# Mutating a minibinder against a tail assembly chaperone

Our target is the tail assembly chaperone E/41/14-like protein from Pseudomonadota.

Target sequence: METNMDTQNAFQHTLETPIQRGDQTISSITLRKPSVQTLRGLSLGSLVQMDVDSISKLLPRISSPTLTAGEIAALDPADLLALCAGISNFFLTRAQRESLPG

Starting binder: SDKEAVLNLLYLMLKILEFVEDIDDKSFRRLVKFAMEYERHEKNEKHKRLLRKLADVRNKEELYDKIKEIIEELEQ

Backbone model:
């Protein structure tokens, strides 16, 4: 995918709708693979179901640059999808590793 | 598995469509484009064929219905 770095530890996405921060224009977001500590306080079940509120809480913890709640709320739907897809890819691998035997 | 990844993409697209009540044409086309880029990198020929069905949709309602159709076929 043109919007992804195909690595297991990071996912880069070029925004369809750049984010404006005063004089700065943010055109690219990098997401880091979350650790178990990064996920503390978040419902794993809600994240697996891609609940938008849960994703909005996770994004600031793993994005570079760090996205604000307001910026997340204003994302273009296609940009939100791309970021959710990146998170889901990291997250499904995590959930599989934490599954109980048998 | 490749099947689980495709299902995950499709469910994400349904969630986005349900969340965004009104989607303008540019954002709609970007969503379809994202799915077609995913299809280009997909190696499973059955999955590629199913994803290509999304290229023909012209509005949110058609996209939603087509996604559900593809999910049903994958889960058979």
């Amino acid at each position: 995918m043109e919007t992804n770095m195909d690595t297991q530890n990071a996912f880069q996405h070029t925004l369809e709708t750049p984010i404006q921060r005063g004089d700065q224009t943010i055109s690219s977001i990098t997401l880091r693979k979350p650790s178990v500590q990064t996920l503390r306080g978040l419902s794993l079940g809600s994240l697996v179901q891609m609940d938008v509120d849960s994703i909005s809480k996770l994004l600031p913890r793993i994005s570079s640059p760090t996205l604000t709640a307001g910026e997340i709320a204003a994302l273009d739907p296609a940009d939100l999808l791309a970021l959710c897809a990146g998170i889901s890819n990291f997250f499904l691998t995590r959930a599989q590793r934490e599954s109980l035997p048998g | 598995s490749d099947k689980e990844a495709v299902l995950n993409l499709l469910y994400l697209m349904l969630k986005i469509l349900e969340f965004v009540e009104d989607i303008d044409d540019k954002s709609f086309r970007r969503l379809v484009k994202f799915a077609m880029e995913y299809e280009r990198h997909e190696k499973n020929e059955k999955h590629k064929r199913l994803l290509r069905k999304l290229a023909d949709v012209r509005n949110k309602e058609e996209l939603y219905d087509k996604i559900k159709e593809i999910i049903e076929e994958l889960e058979q």

Every structure and every effect on binding here is a computed prediction, untested by experiment.

## Round 1: Leu31→Ala/Glu37→Asp

We begin on the binder's second helix, where Leu31 rests against the target's Ala78 and Leu81, and Glu37 just grazes the target's Met1. The double mutant ranks lower than the starting design, which remains the incumbent. No reliable complex emerges. Losing leucine's hydrophobic bulk is the likelier cause, though the two mutations aren't separated.

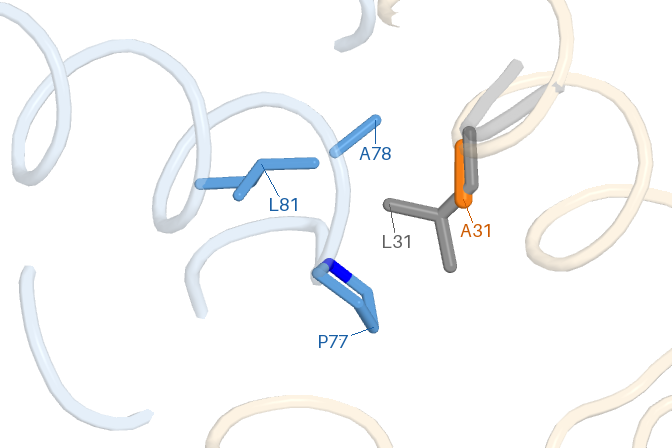
Leu31→Ala beside target Pro77, Ala78 and Leu81, with the old side chain gray, the new one orange and the target's residues blue. Only one of the repeated predictions is pictured each time, with dashes for its possible hydrogen bonds; the text counts only contacts that most of the models share.

## Round 2: Ile16→Met

Over on the binder's first helix, Ile16 lies against the target's Leu80 and Leu81. Methionine ranks lower, and its placement on the target is uncertain. It is still hydrophobic, so shape may be the issue: a long, flexible chain replaces a compact, branched one.

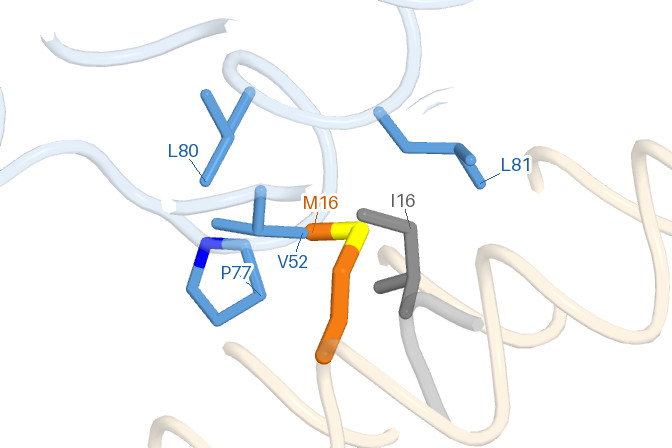
Ile16→Met with target Val52, Pro77, Leu80 and Leu81.

## Round 3: Ile16→Val/His41→Glu

Now that same isoleucine shrinks, and we also replace the binder's His41, which touches the target's Met1. The ranking holds about level, so the incumbent stays. Valine keeps the target's Leu80 and Leu81 and adds Pro77, while Glu41 finds no lasting partner. Valine branches at the beta carbon, like isoleucine, which may explain why it fits.

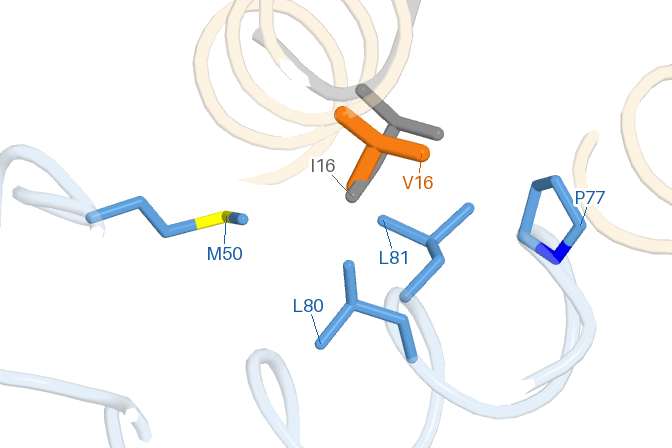
Ile16→Val with target Met50, Pro77, Leu80 and Leu81.

## Round 4: Arg30→Lys/Tyr38→Phe

The binder's Arg30 lies along the target's Glu16 and Ala78 and forms salt bridges with Glu16 and Asp76; Tyr38 has no stable contact. This pair ties, roughly, and isn't kept. Lys30 loses the bridges but still touches the target's Glu16 and hydrogen-bonds to Thr17. Phe38 stays unengaged, and the binder's Phe19 loses the target's Leu80. A long, positive side chain may be enough at position 30.

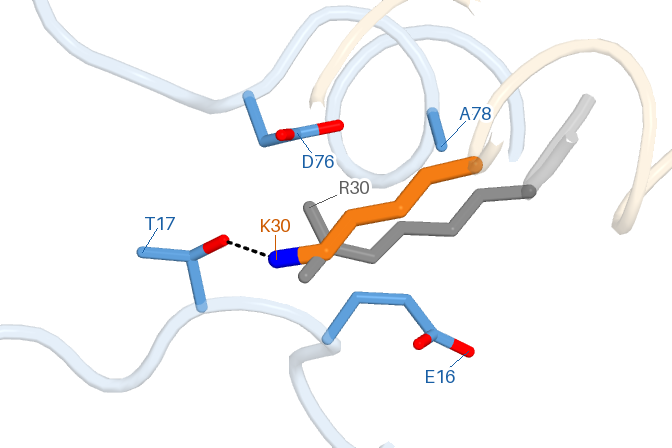
Arg30→Lys with target Glu16, Thr17, Asp76 and Ala78.

## Round 5: Val20→Leu/Arg30→Lys/Glu37→Trp

Lysine replaces the bridging Arg30 again. With it we enlarge the binder's Val20, a loop residue on the target's Pro77, and Glu37, at the fringe near the target's Met1. Down goes the ranking, with no dependable binding mode. Since lysine was tolerated a moment ago, suspicion falls on the added bulk at 20 or 37.

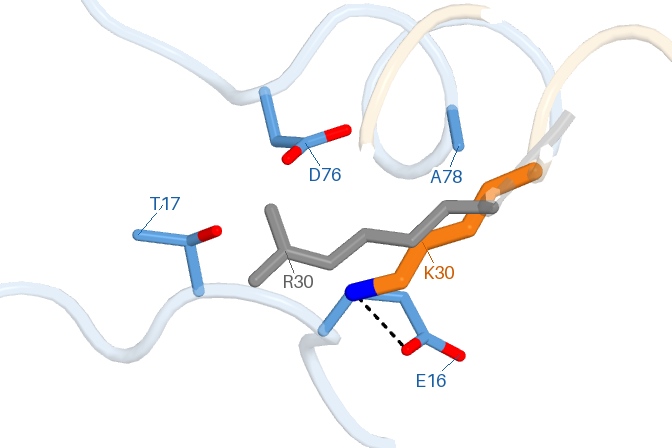
Arg30→Lys among target Glu16, Thr17, Asp76 and Ala78.

## Round 6: Ile16→Phe/Tyr38→Phe

Here a ring replaces the binder's Ile16 over the target's Leu80 and Leu81, and the unengaged Tyr38 loses its hydroxyl. The variant ranks lower and doesn't settle convincingly on the target. Phe38 was tolerated in round 4, so the ring at 16 is probably too large.

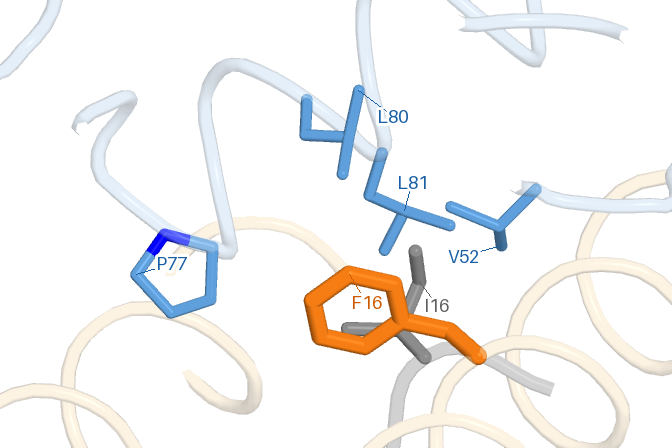
Ile16→Phe with target Val52, Pro77, Leu80 and Leu81.

## Round 7: Ser27→Asp

Ser27, on the binder's second helix, hydrogen-bonds to the target's Asp76 and touches Pro77. With aspartate the design ranks lower, and the predicted complex becomes unreliable. We have likely traded a hydrogen-bond donor for a negative charge facing another negative charge.

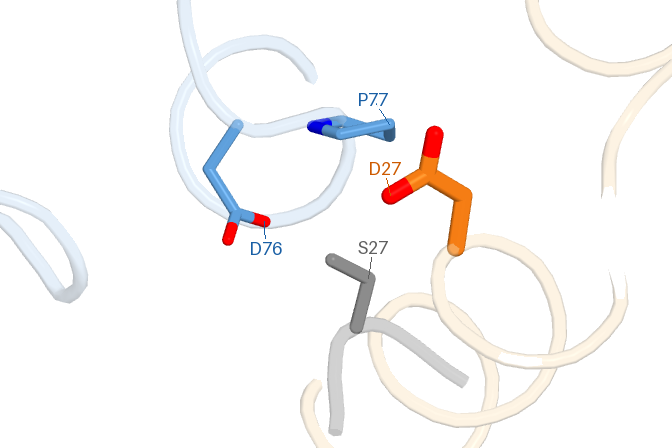
Ser27→Asp beside target Asp76 and Pro77.

## Round 8: Asn8→His

Early in the first helix, the binder's Asn8 hydrogen-bonds to the target's Ser88 and touches Leu92. Histidine makes little difference to the ranking, and we keep asparagine. The ring preserves the hydrogen bond and leans on the target's Met50 and Ser88 instead of Leu92, apparently an even exchange.

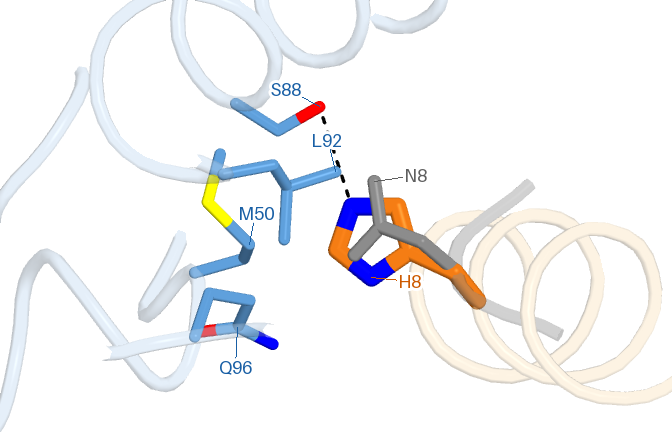
Asn8→His with target Met50, Ser88, Leu92 and Gln96.

## Round 9: Arg30→Gly

What happens if the binder's Arg30, bridging the target's Glu16 and Asp76, loses its side chain altogether? The design ranks lower, without a trustworthy placement. Glycine offers neither charge nor packing, and it tends to loosen helices; any of these could contribute.

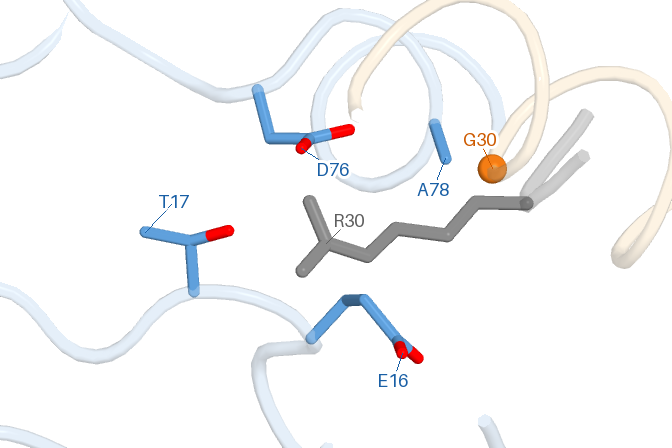
Arg30→Gly with target Glu16, Thr17, Asp76 and Ala78.

## Round 10: Ile16→Leu/Phe34→Pro/Tyr38→Gln

The binder's Ile16 covers the target's Leu80 and Leu81, and Phe34 spreads across Met1, Leu81, Ala82 and Ala85. Tyr38 has no regular partner. Changing all three gives a lower rank and no clear complex. Proline is an obvious suspect, removing a broad contact and disrupting the helix backbone, but leucine's different branching could matter too.

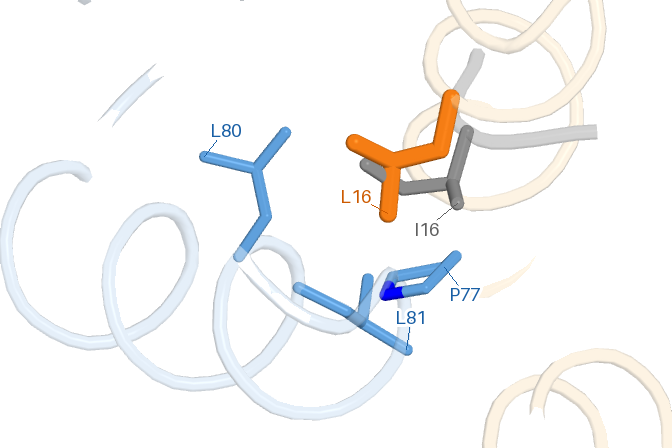
Ile16→Leu with target Pro77, Leu80 and Leu81.

## Round 11: Ile16→Asn/Arg30→Phe/His41→Leu

Next we change the binder's Ile16, on the target's leucine pair; Arg30, at its acidic patch; and His41, on its Met1. The incumbent ranks higher than this variant, whose position is poorly defined. A polar amide among leucines and an uncharged ring among acids both look like mismatches, though we can't apportion blame.

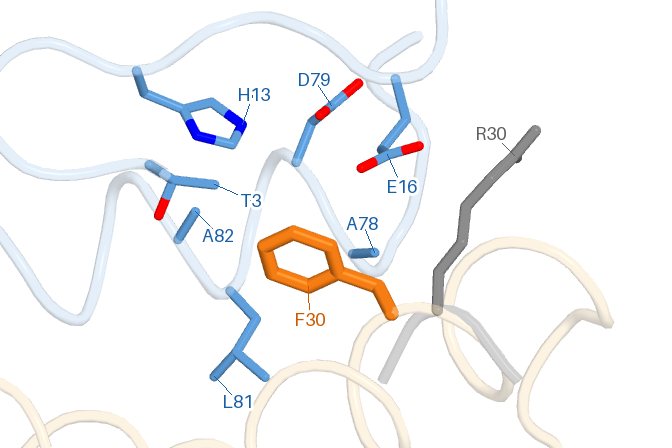
Arg30→Phe, overlaid on the earlier design's pose, near target Glu16, Ala78, Asp79 and Leu81.

## Round 12: Ile16→Val/Phe19→His

Both sites are on the binder's first helix: Ile16 meets the target's Leu80 and Leu81, and Phe19 meets Val52 and Leu80. This pair ranks higher and becomes the incumbent. Val16 now touches the target's Pro77 and Leu81, and His19 keeps only Val52. Valine's earlier appearance was a tie, so histidine may be contributing, but it isn't tested alone, and the contacts don't explain the gain.

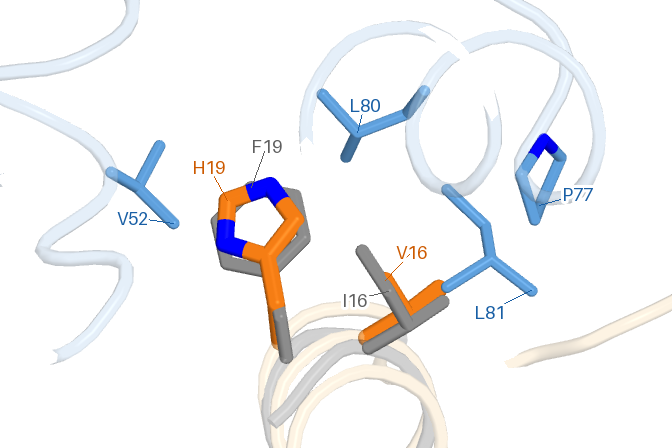
Ile16→Val/Phe19→His with target Val52, Pro77, Leu80 and Leu81.

## Round 13: Arg40→Glu

Arg40, on the binder's second helix, has no persistent contact with the target. Reversing its charge leaves the rank about where it was, and the incumbent stands. Glutamate is equally unengaged, which probably explains the indifference, although the binder's Lys15 does lose touch with the target's Met50.

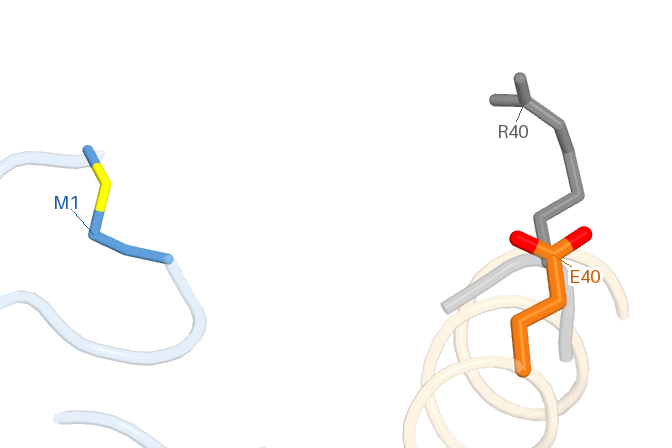
Arg40→Glu with target Met1.

## Round 14: Lys15→Leu/Val16→Leu/Arg30→Tyr

In the incumbent, Lys15 touches the target's Met50, and Val16 its Pro77 and Leu81. Arg30 lies along the target's Glu16 and Ala78, hydrogen-bonds to Thr17 and pairs with Asp76. The triple mutant ranks far lower, with no credible docking. Losing the charge at 30 and the beta branch at 16 are both plausible causes.

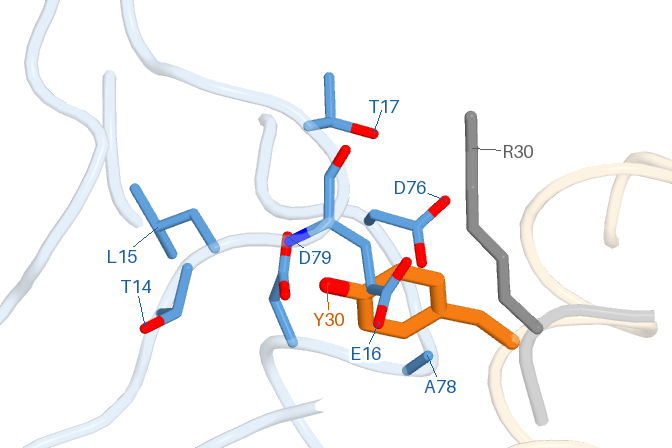
Arg30→Tyr, overlaid on the earlier design's pose, near target Glu16, Thr17, Asp76 and Ala78.

## Round 15: Leu12→Lys/Val20→Gln/Arg30→Gln

The binder's Leu12 nestles against the target's Met50, Cys84 and Ala85, Val20 sits on Pro77, and Arg30 pairs with Asp76. Replace all three, and the design ranks far lower; the model can't place it with confidence. We put a charge into a hydrophobic patch, make another nonpolar contact polar and remove a salt bridge, and each may cost something.

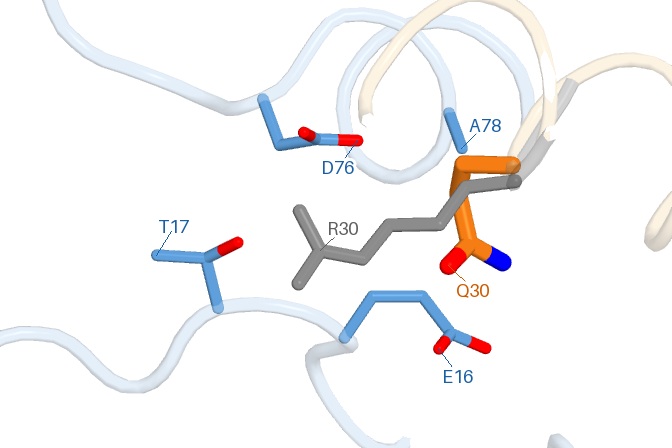
Arg30→Gln, overlaid on the earlier design's pose, with target Glu16, Thr17, Asp76 and Ala78.

## Round 16: Val16→Ala

Now we trim the binder's Val16, which touches the target's Pro77 and Leu81. Alanine ranks lower. It still reaches Pro77 but loses Leu81, so it seems too small. Taken with the earlier variants, this suggests a narrow window of size and shape around valine and isoleucine.

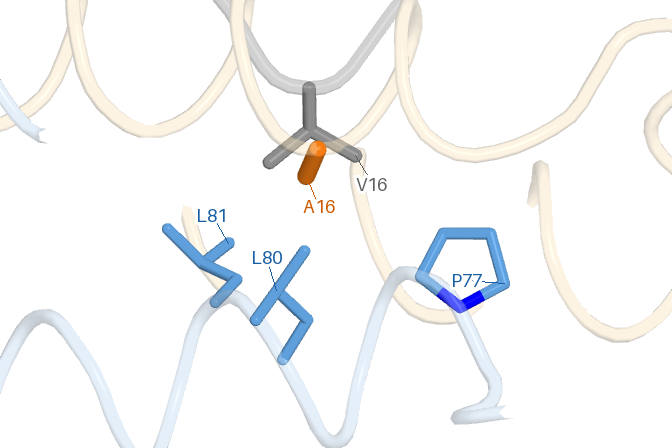
Val16→Ala with target Pro77, Leu80 and Leu81.

## Round 17: Lys43→Pro

Lys43 sits in the loop after the binder's second helix, without a steady hold on the target. The proline variant ranks higher and takes over as incumbent. Proline has no stable target contact either, so the interface offers no explanation. It may stiffen the loop and help hold the helices in place.

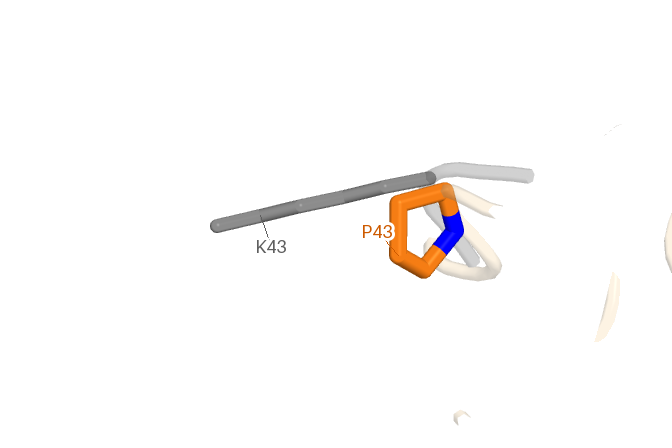
Lys43→Pro, with no target residue close enough to be drawn.

## Round 18: Leu9→Phe/Lys26→Ala/Lys33→Arg

Leu9 is on the binder's first helix, Lys26 and Lys33 on its second, and none engages the target consistently. Together the mutations rank higher, and we carry all three forward. Phe9 reaches the target's Leu81, Arg33 forms a salt bridge with Glu16, and Ala26 stays unengaged.

The binder's Arg30 gives up its bridge to the target's Glu16 and its hydrogen bond to Thr17, and settles against Asp76, while the binder's Leu31 loses a contact with Pro77. Each acid now has its own arginine. That, or the added hydrophobic cover, may account for the gain, but no mutation is isolated.

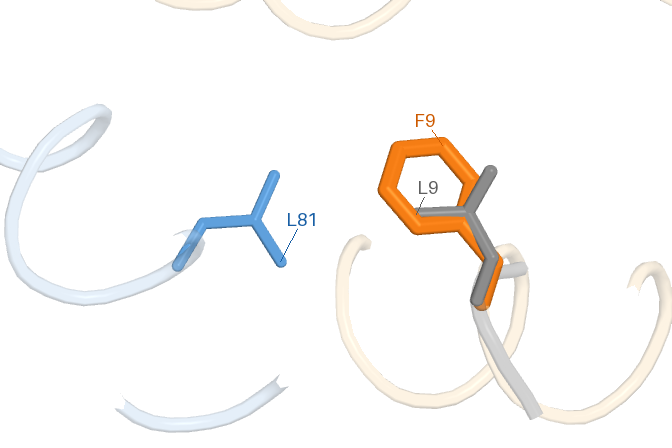
Leu9→Phe beside target Leu81.

## Round 19: Leu31→Met/Phe34→Val/Lys46→Arg

The binder's Leu31 lies on the target's Ala78 and Leu81, and Phe34 on Leu81 and Ala82. Lys46, in the third helix, has no steady partner. This combination ranks far lower and is dropped. Met31 shifts to the target's Pro77 and Ala78, losing Leu81; Val34 touches Ala78, Leu81 and Ala82; Arg46 stays unengaged. The binder's Phe9 even gains the target's Ala85. So contacts survive, but the fit around Leu81 is probably poorer, and valine is also a weak helix former.

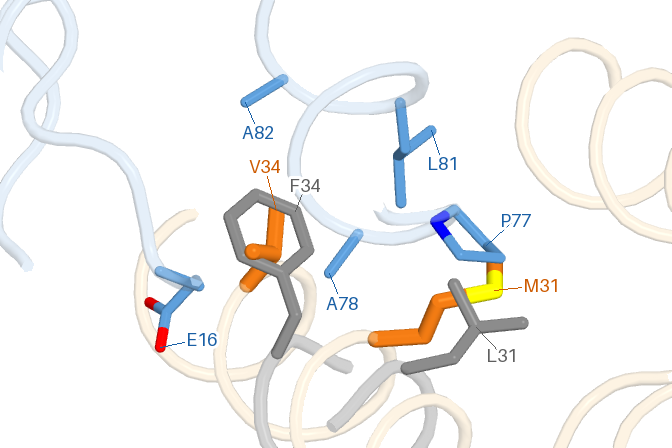
Leu31→Met/Phe34→Val with target Glu16, Pro77, Ala78, Leu81 and Ala82.

## What this target wants

The best design is the incumbent from round 18, carrying Leu9→Phe/Ile16→Val/Phe19→His/Lys26→Ala/Lys33→Arg/Lys43→Pro. It ranks far higher than the start, and its interface is predicted with confidence.

Final binder: SDKEAVLNFLYLMLKVLEHVEDIDDASFRRLVRFAMEYERHEPNEKHKRLLRKLADVRNKEELYDKIKEIIEELEQ

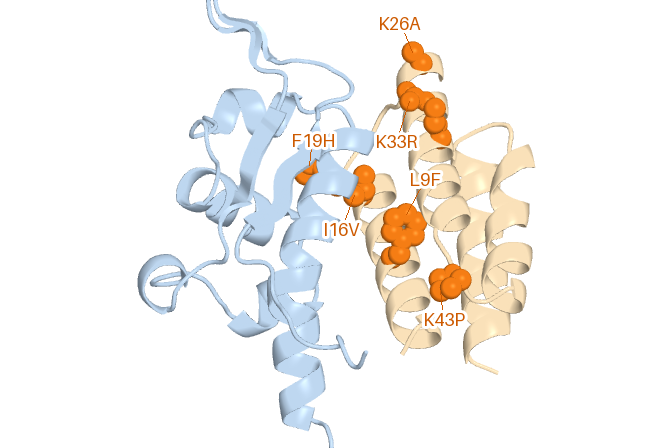
The whole final complex, target pale blue and binder pale orange, with side chains that differ from the start as orange spheres.

The predictions favor close hydrophobic cover of the target's helix from Pro77 to Ala85. The binder's Phe9, Met13, Val16, Leu31 and Phe34 surround the target's Leu81, while Leu12 covers Met50, Cys84 and Ala85, and Val20 and Ile23 meet Pro77. Position 16 does best with valine or isoleucine.

Around that core, they favor positive residues at binder positions 30 and 33, facing the target's Asp76 and Glu16, and a small hydrogen-bond donor at 27 for Asp76. Asparagine or histidine serves at 8, opposite the target's Ser88, and histidine suits 19, beside Val52, at least alongside Val16. Away from the interface, proline is preferred at loop position 43.

As for what to avoid, single mutations argue against methionine or alanine at 16, aspartate at 27 and glycine at 30. Combined mutations suggest, less firmly, avoiding an uncharged residue at 30, polar residues in the hydrophobic core, and any shrinking of Leu31 or Phe34.